Researcher: A lone phenylalanine sits among the arginines and aliphatic side chains of this mostly helical site. The target is a DUF7344 domain-containing protein from Halostagnicola.

Target sequence: MVGLSMNVNTRTISTETVLHLVADPRRRTILRQLRENGGVIEIETLADVVTERSARSSPSTETDPPTSNTDDQRIARAELHHTHLPQLADAGVIEYDSRTGTVRYRSHERVEALLGFVSRRLEE

Starting 65-residue minibinder: SLRTLLKYRQEIIDQYAEKIARSIRATGSKKEAKELIKYYKKVRDELIDFGGGLLEADLLQRAAN

Computed backbone of the complex, before any changes:
């Protein structure tokens, strides 16, 4: 079985990039979902998870108009498509499959190590 | 760049600091608050060591060139 070396990015991931990828809690959620789903997940499934986690993680201390939740969901989905996934792909941590609307996880040793370190302290 | 690397590391540190601050507010115990601060400092130092070893190596390598 051709495993982790398929379509390997020939560029190394710098320490700066590793820290950047893992610093954002939404990117940590994305990375965990990729790991848990056997390395392939639909983009819209990721969008649902990120949108749901964002709403639950942000305590509602403001009395905003009812439409503000819809705008937050649109912003979160736009950020996923235009910021988070491109940054992960540029680092070689995911691969898009535009035909199926899925992403494939390309695990990286340093990203996994930092993700594990941060998750144990921040989320557990 | 070094500045950007330190910025991203600080973002992670700030997230942890906020979590610890919430735990301190929730406990109400001065003893537990002190233990939480001690633990925060330990984890902060571990994170700095995790990323900072690479930063230090970068700086030493630049100084040697």
């Amino acid at each position: 079985m051709v495993g982790l070396s398929m379509n390997v990015n020939t560029r190394t991931i710098s320490t700066e990039t590793v820290l950047h990828l893992v610093a954002d809690p939404r990117r940590r959620t994305i990375l965990r979902q990729l790991r848990e789903n056997g390395g392939v997940i639909e983009i819209e499934t990721l969008a649902d998870v990120v949108t749901e986690r964002s709403a639950r993680s942000s305590p509602s201390t403001e009395t905003d108009p009812p439409t503000s939740n819809t705008d937050d969901q649109r912003i979160a989905r736009a950020e996923l498509h235009h910021t988070h996934l491109p940054q992960l792909a540029d680092a070689g941590v995911i691969e898009y499959d535009s035909r199926t609307g899925t992403v494939r996880y390309r695990s990286h040793e340093r990203v996994e190590a930092l993700l594990g370190f941060v998750s144990r302290r921040l989320e557990e | 760049s070094l500045r950007t690397l330190l910025k991203y590391r600080q973002e992670i540190i700030d997230q942890y600091a906020e979590k610890i601050a919430r735990s301190i507010r929730a406990t109400g115990s001065k003893k537990e608050a002190k233990e939480l601060i001690k633990y925060y400092k330990k984890v902060r130092d571990e994170l700095i060591d995790f990323g900072g070893g690479l930063l230090e190596a970068d700086l030493l390598q630049r100084a040697a060139n």

How do they meet?

Modeller: Every structure and outcome here is computed rather than measured. Binder helix 1 runs from the target's T15, E16 and L19, past A23, to R121 and L122. Helix 2 covers that phenylalanine, F117, along with the target's A113 and L114, and also reaches R121 and T15.

Researcher: What does T4R do in binder helix 1?

Modeller: It outperforms the start in silico and becomes the incumbent. Threonine only rests against the target's E16, while arginine keeps that contact and adds a salt bridge, the likely source of the gain. Hydrogen bonds also appear from binder K19 to the target's E124 backbone, and from the binder's L55 backbone to target T15.

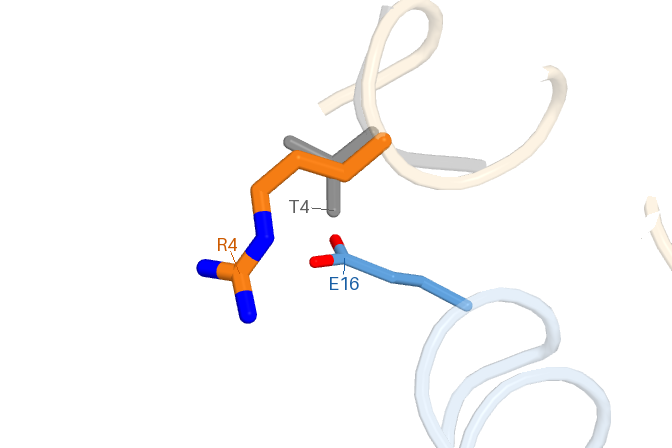
T4R beside target E16, with the old side chain gray, the new one orange and target residues blue. In every panel, a dashed line is a polar contact in that particular model; only those that persist from model to model count as bonds in the text.

Researcher: And Y16D, further along that helix?

Modeller: It is predicted to impair binding severely. Tyrosine lies against the target's R121 and L122, and with aspartate the binder cannot be placed reliably. A short, charged group probably cannot replace the ring's nonpolar surface, even near an arginine.

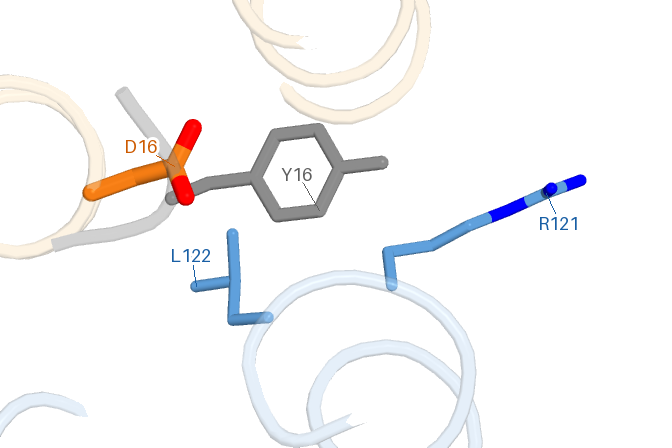
Y16D with target R121 and L122.

Researcher: How does K19L fare?

Modeller: This candidate underperforms badly in silico. The helix 1 lysine hydrogen-bonds to the target backbone at R121 and E124 and leans on L122. Leucine's side chain cannot donate such bonds, which may be why no dependable complex emerges.

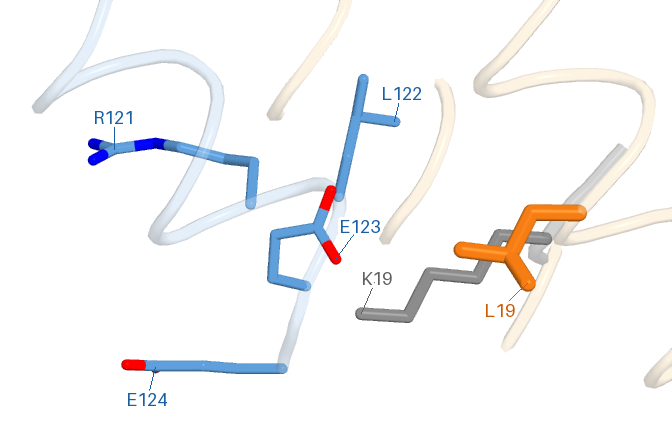
K19L with target R121, L122, E123 and E124.

Researcher: What about L5Y?

Modeller: Predicted binding improves, making this the incumbent. Early in helix 1, tyrosine touches the same target residues as leucine: T15, E16 and L19. The two hydrogen bonds that arrived with R4 disappear, so the contacts alone don't explain the gain, though the broader ring may cover the patch better.

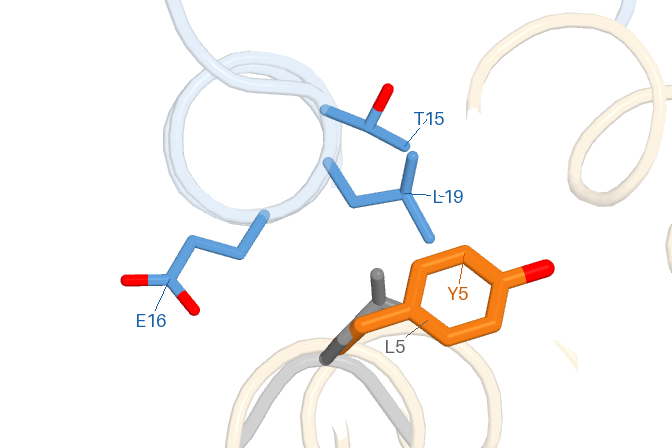
L5Y with target T15, E16 and L19.

Researcher: And Y5R at the same position?

Modeller: It underperforms the incumbent by a wide margin in silico. Arginine still meets the target's T15 and E16 but leaves L19, and binder D58 loses its bonds to target T15 and R110. Leucine and tyrosine both reach L19, suggesting that nonpolar cover matters here.

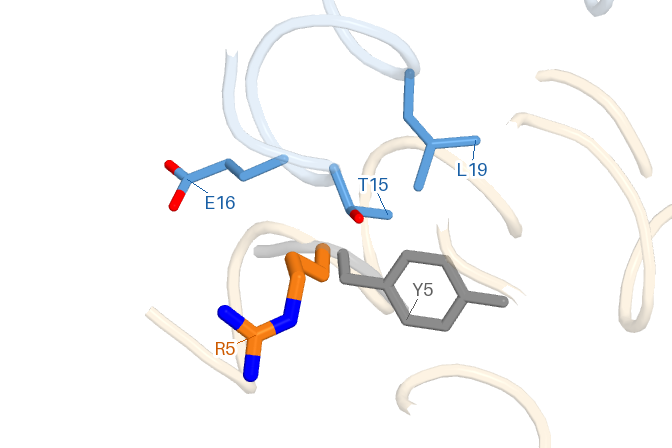
Y5R with target T15, E16 and L19.

Researcher: What happens with L54S in helix 2?

Modeller: The change is predicted to impair binding. Leucine nestles against the target's T15 and R110, with its backbone hydrogen-bonded to T15. Serine, probably too small for that space, holds no lasting contact, and binder D58 loses its bond to the target's T15 backbone.

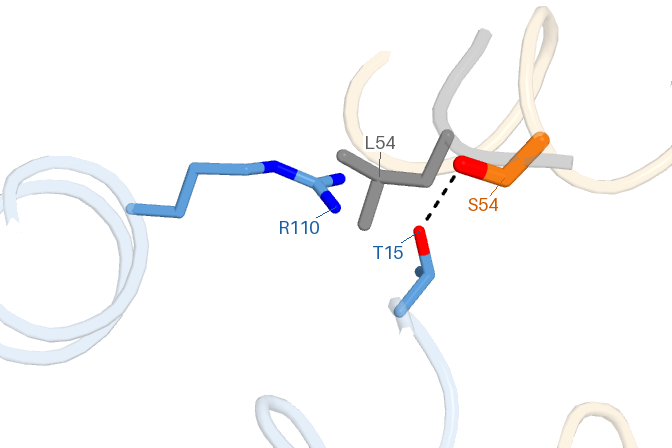
L54S with target T15 and R110, the old binder overlaid on the new pose.

Researcher: How about E46G, also in helix 2?

Modeller: It performs about level in silico, so the incumbent keeps E46. Glutamate lies against the target's F117 and forms a salt bridge with R121, whereas glycine only grazes F117. Those interactions apparently contribute little net benefit.

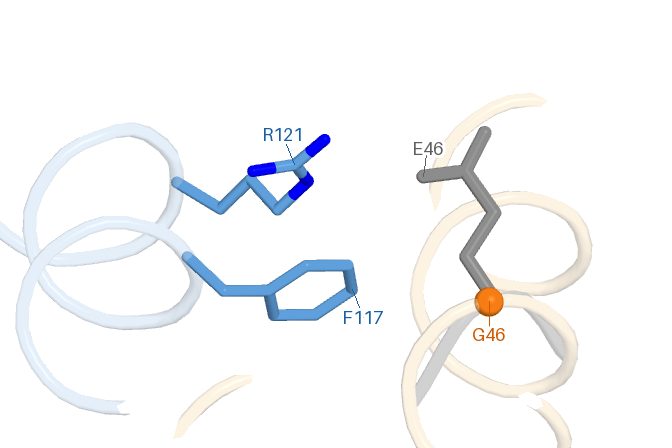
E46G with target F117 and R121.

Researcher: What does A57E do?

Modeller: It is predicted to improve binding and is carried forward. Alanine, late in helix 2, hardly reaches the target's R110. The longer, negative glutamate forms a salt bridge with it, and the binder's L54 backbone gains a hydrogen bond to the same arginine, plausibly securing this end of the helix.

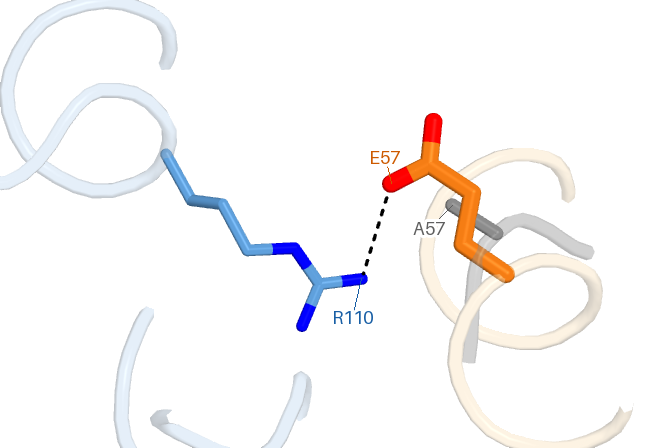
A57E with target R110.

Researcher: And Y8N, back in helix 1?

Modeller: Predicted binding is essentially unchanged, and Y8 stays. Asparagine keeps tyrosine's contacts with the target's L19 and H20 and adds a hydrogen bond to the E16 backbone, perhaps offsetting its smaller surface.

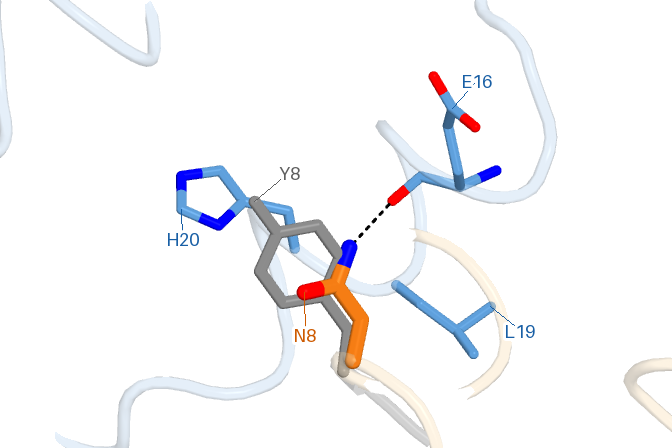
Y8N with target E16, L19 and H20.

Researcher: How does L54Y compare?

Modeller: In silico it underperforms heavily. Leucine's packing and backbone bonds with the target's T15 and R110 give way to glancing contact with T15 and E16, and contacts shift on both binder helices. Since serine also falls short, this spot seems to suit a medium-sized aliphatic side chain.

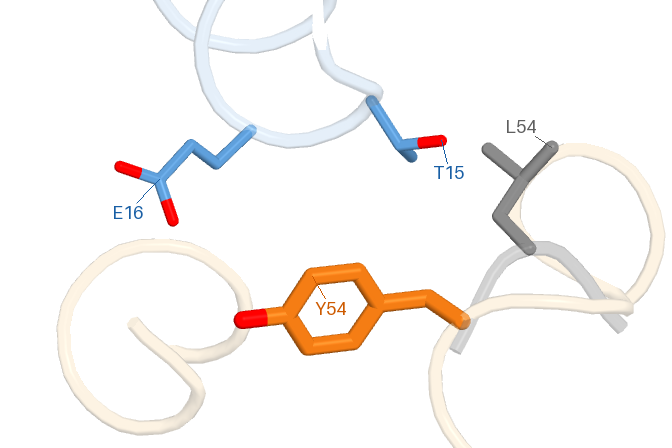
L54Y with target T15 and E16, the old binder overlaid on the new pose.

Researcher: What about Y39E?

Modeller: This candidate outperforms the incumbent in silico and replaces it. The helix 2 tyrosine has no persistent partner on the target, while glutamate forms a salt bridge with R121. That arginine now has a second acidic partner alongside binder E46, which probably explains the gain.

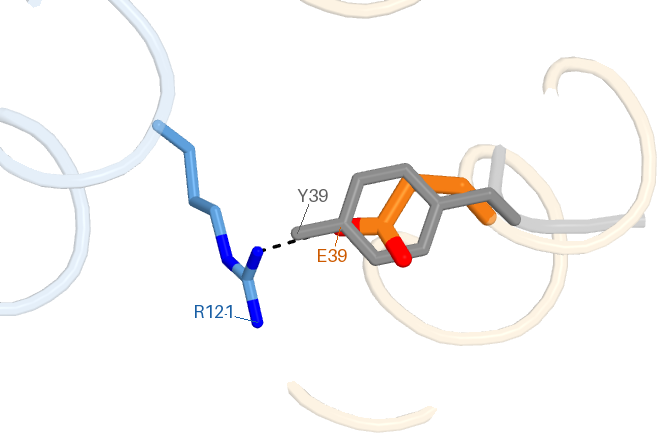
Y39E with target R121.

Researcher: With that in place, what does E46Y do?

Modeller: It is predicted to impair binding sharply. Tyrosine still touches the target's F117 but gives up the R121 salt bridge. Binder L47 also leaves target F117, and binder F50 leaves target A113. Glycine loses the same bridge harmlessly in an earlier incumbent, so the likelier cause is the ring disturbing neighbouring packing.

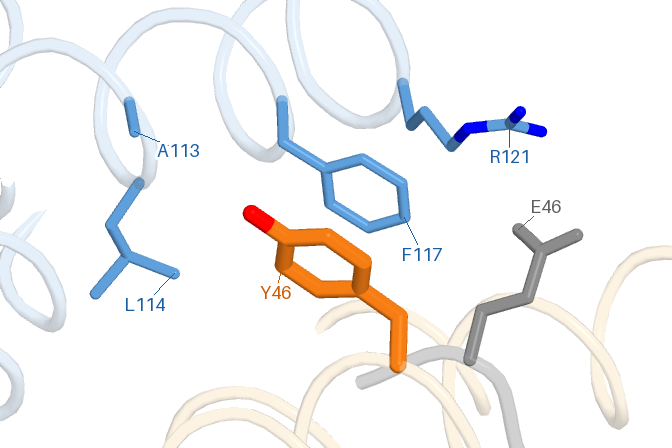
E46Y with target A113, L114, F117 and R121.

Researcher: And Y8R?

Modeller: It underperforms in silico. In this incumbent, tyrosine touches the target's E16, L19 and H20. Arginine keeps only the latter two, and binder S1 and Y5 also lose hold of E16. Because asparagine is tolerated, the trouble may be a long, charged chain unsettling the start of the helix, more than the missing ring.

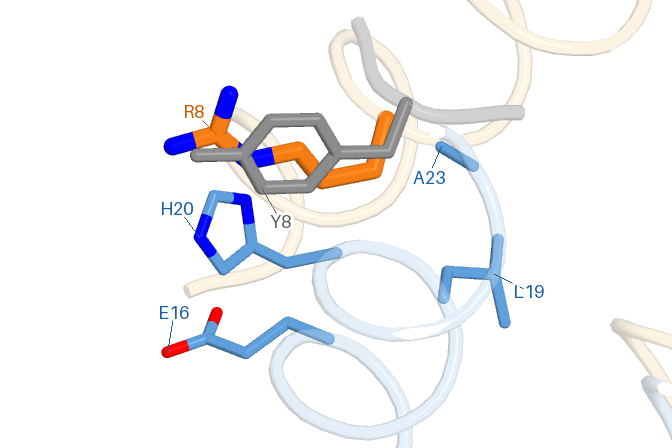
Y8R with target E16, L19, H20 and A23.

Researcher: How does I12K fare?

Modeller: Predicted binding is greatly impaired. Isoleucine, in the middle of helix 1, spans the target's A23 and V118, and with lysine there is no trustworthy bound arrangement. Placing a charge between those nonpolar residues is probably costly.

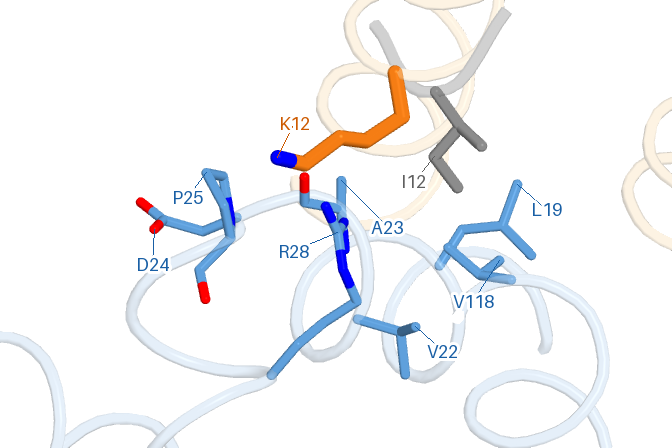
I12K overlaid on the earlier design's pose, with target L19, V22, A23, D24, P25, R28 and V118.

Researcher: What about K19W?

Modeller: It underperforms the incumbent in silico. Lysine here hydrogen-bonds to the target's R121 backbone, whereas tryptophan finds no stable contact. Together with the leucine result, this suggests that a flexible, charged donor suits the position better than hydrophobic bulk.

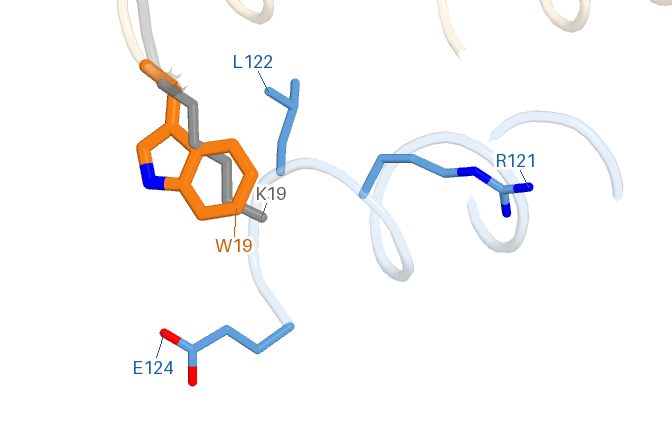
K19W with target R121, L122 and E124.

Researcher: And D58A in helix 2?

Modeller: The change is predicted to impair binding drastically. Aspartate sits against the target's T15, hydrogen-bonds to its side chain and backbone, and forms a salt bridge with R110. Alanine does none of this, and binder L54 loses its backbone bonds to both residues. The carboxylate appears to organize a small polar network.

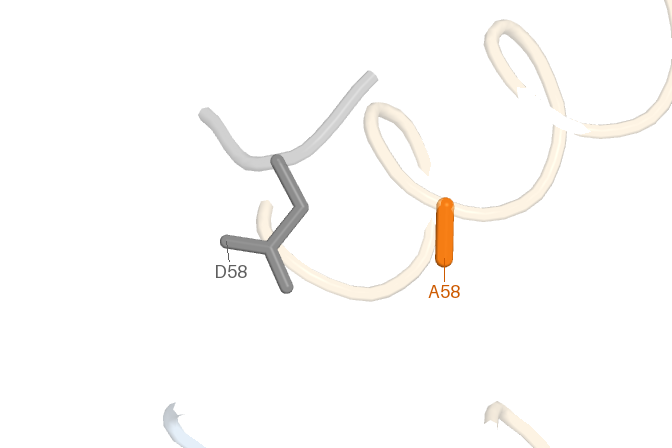
D58A, the old binder overlaid on the new pose, with no target residue near enough to draw.

Researcher: What does F50Y do?

Modeller: It roughly matches the incumbent in silico, so F50 stays. Either ring lies against the target's A113 and L114 from helix 2, and the added hydroxyl seems to bring neither benefit nor strain.

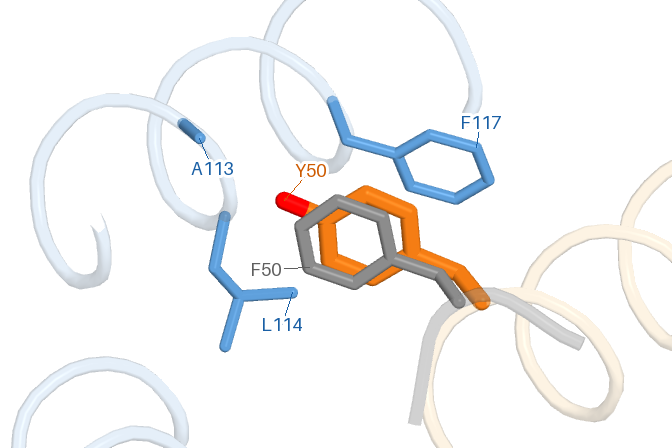
F50Y with target A113, L114 and F117.

Researcher: And K31E?

Modeller: Predicted binding stays about the same, and the change is not kept. Neither residue engages the target from this part of helix 2, which probably explains why reversing the charge matters so little.

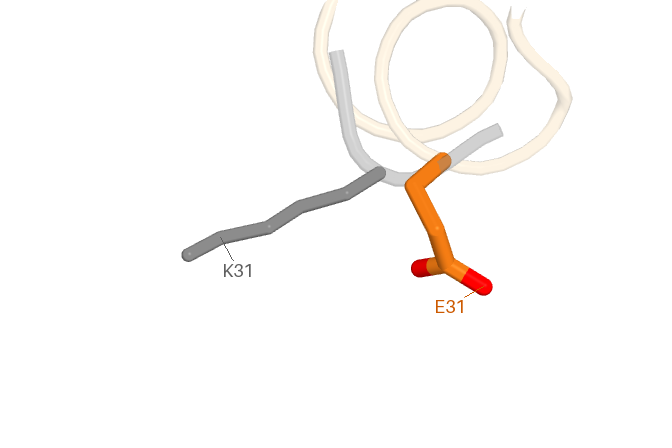
K31E, with no target residue near enough to draw.

Researcher: Which candidate is best overall?

Modeller: The one carrying T4R+L5Y+Y39E+A57E, which far outperforms the start in silico and has a confidently predicted interface.

Its sequence: SLRRYLKYRQEIIDQYAEKIARSIRATGSKKEAKELIKEYKKVRDELIDFGGGLLEEDLLQRAAN

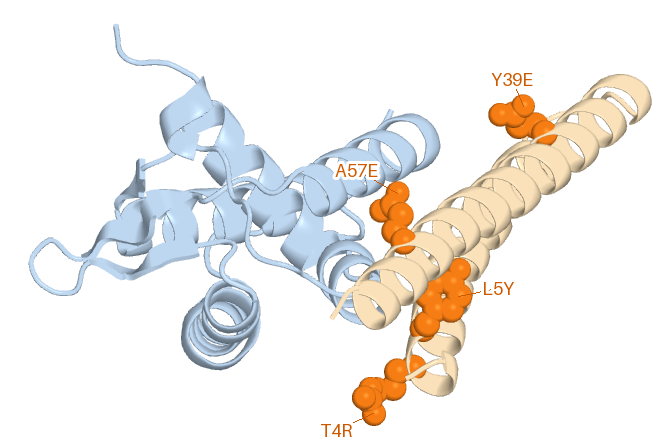
The whole final complex, with the target pale blue, the binder pale orange and side chains that differ from the start as orange spheres.

Researcher: So what does this target want from a binder?

Modeller: The predictions favor nonpolar packing from both helices. On helix 1, that means tyrosine at 5 over the target's L19, isoleucine at 12 between A23 and V118, and tyrosine at 16 against L122. On helix 2, it means leucine at 54 beside the target's T15 and R110, with phenylalanine or tyrosine serving about equally at 50.

Around that packing, they favor well-placed charges: binder R4 for target E16, binder E39 for target R121, and binder E57 and D58 for target R110. Binder D58 also holds the target's T15, and binder K19 its R121 backbone.

They disfavor charges at binder positions 5, 8, 12 and 16, hydrophobic replacements at 19, serine or tyrosine at 54, and losing the carboxylate at 58. Position 8 can shrink to asparagine and 46 to glycine, but a bulky ring at 46, beside the target's F117, is best avoided.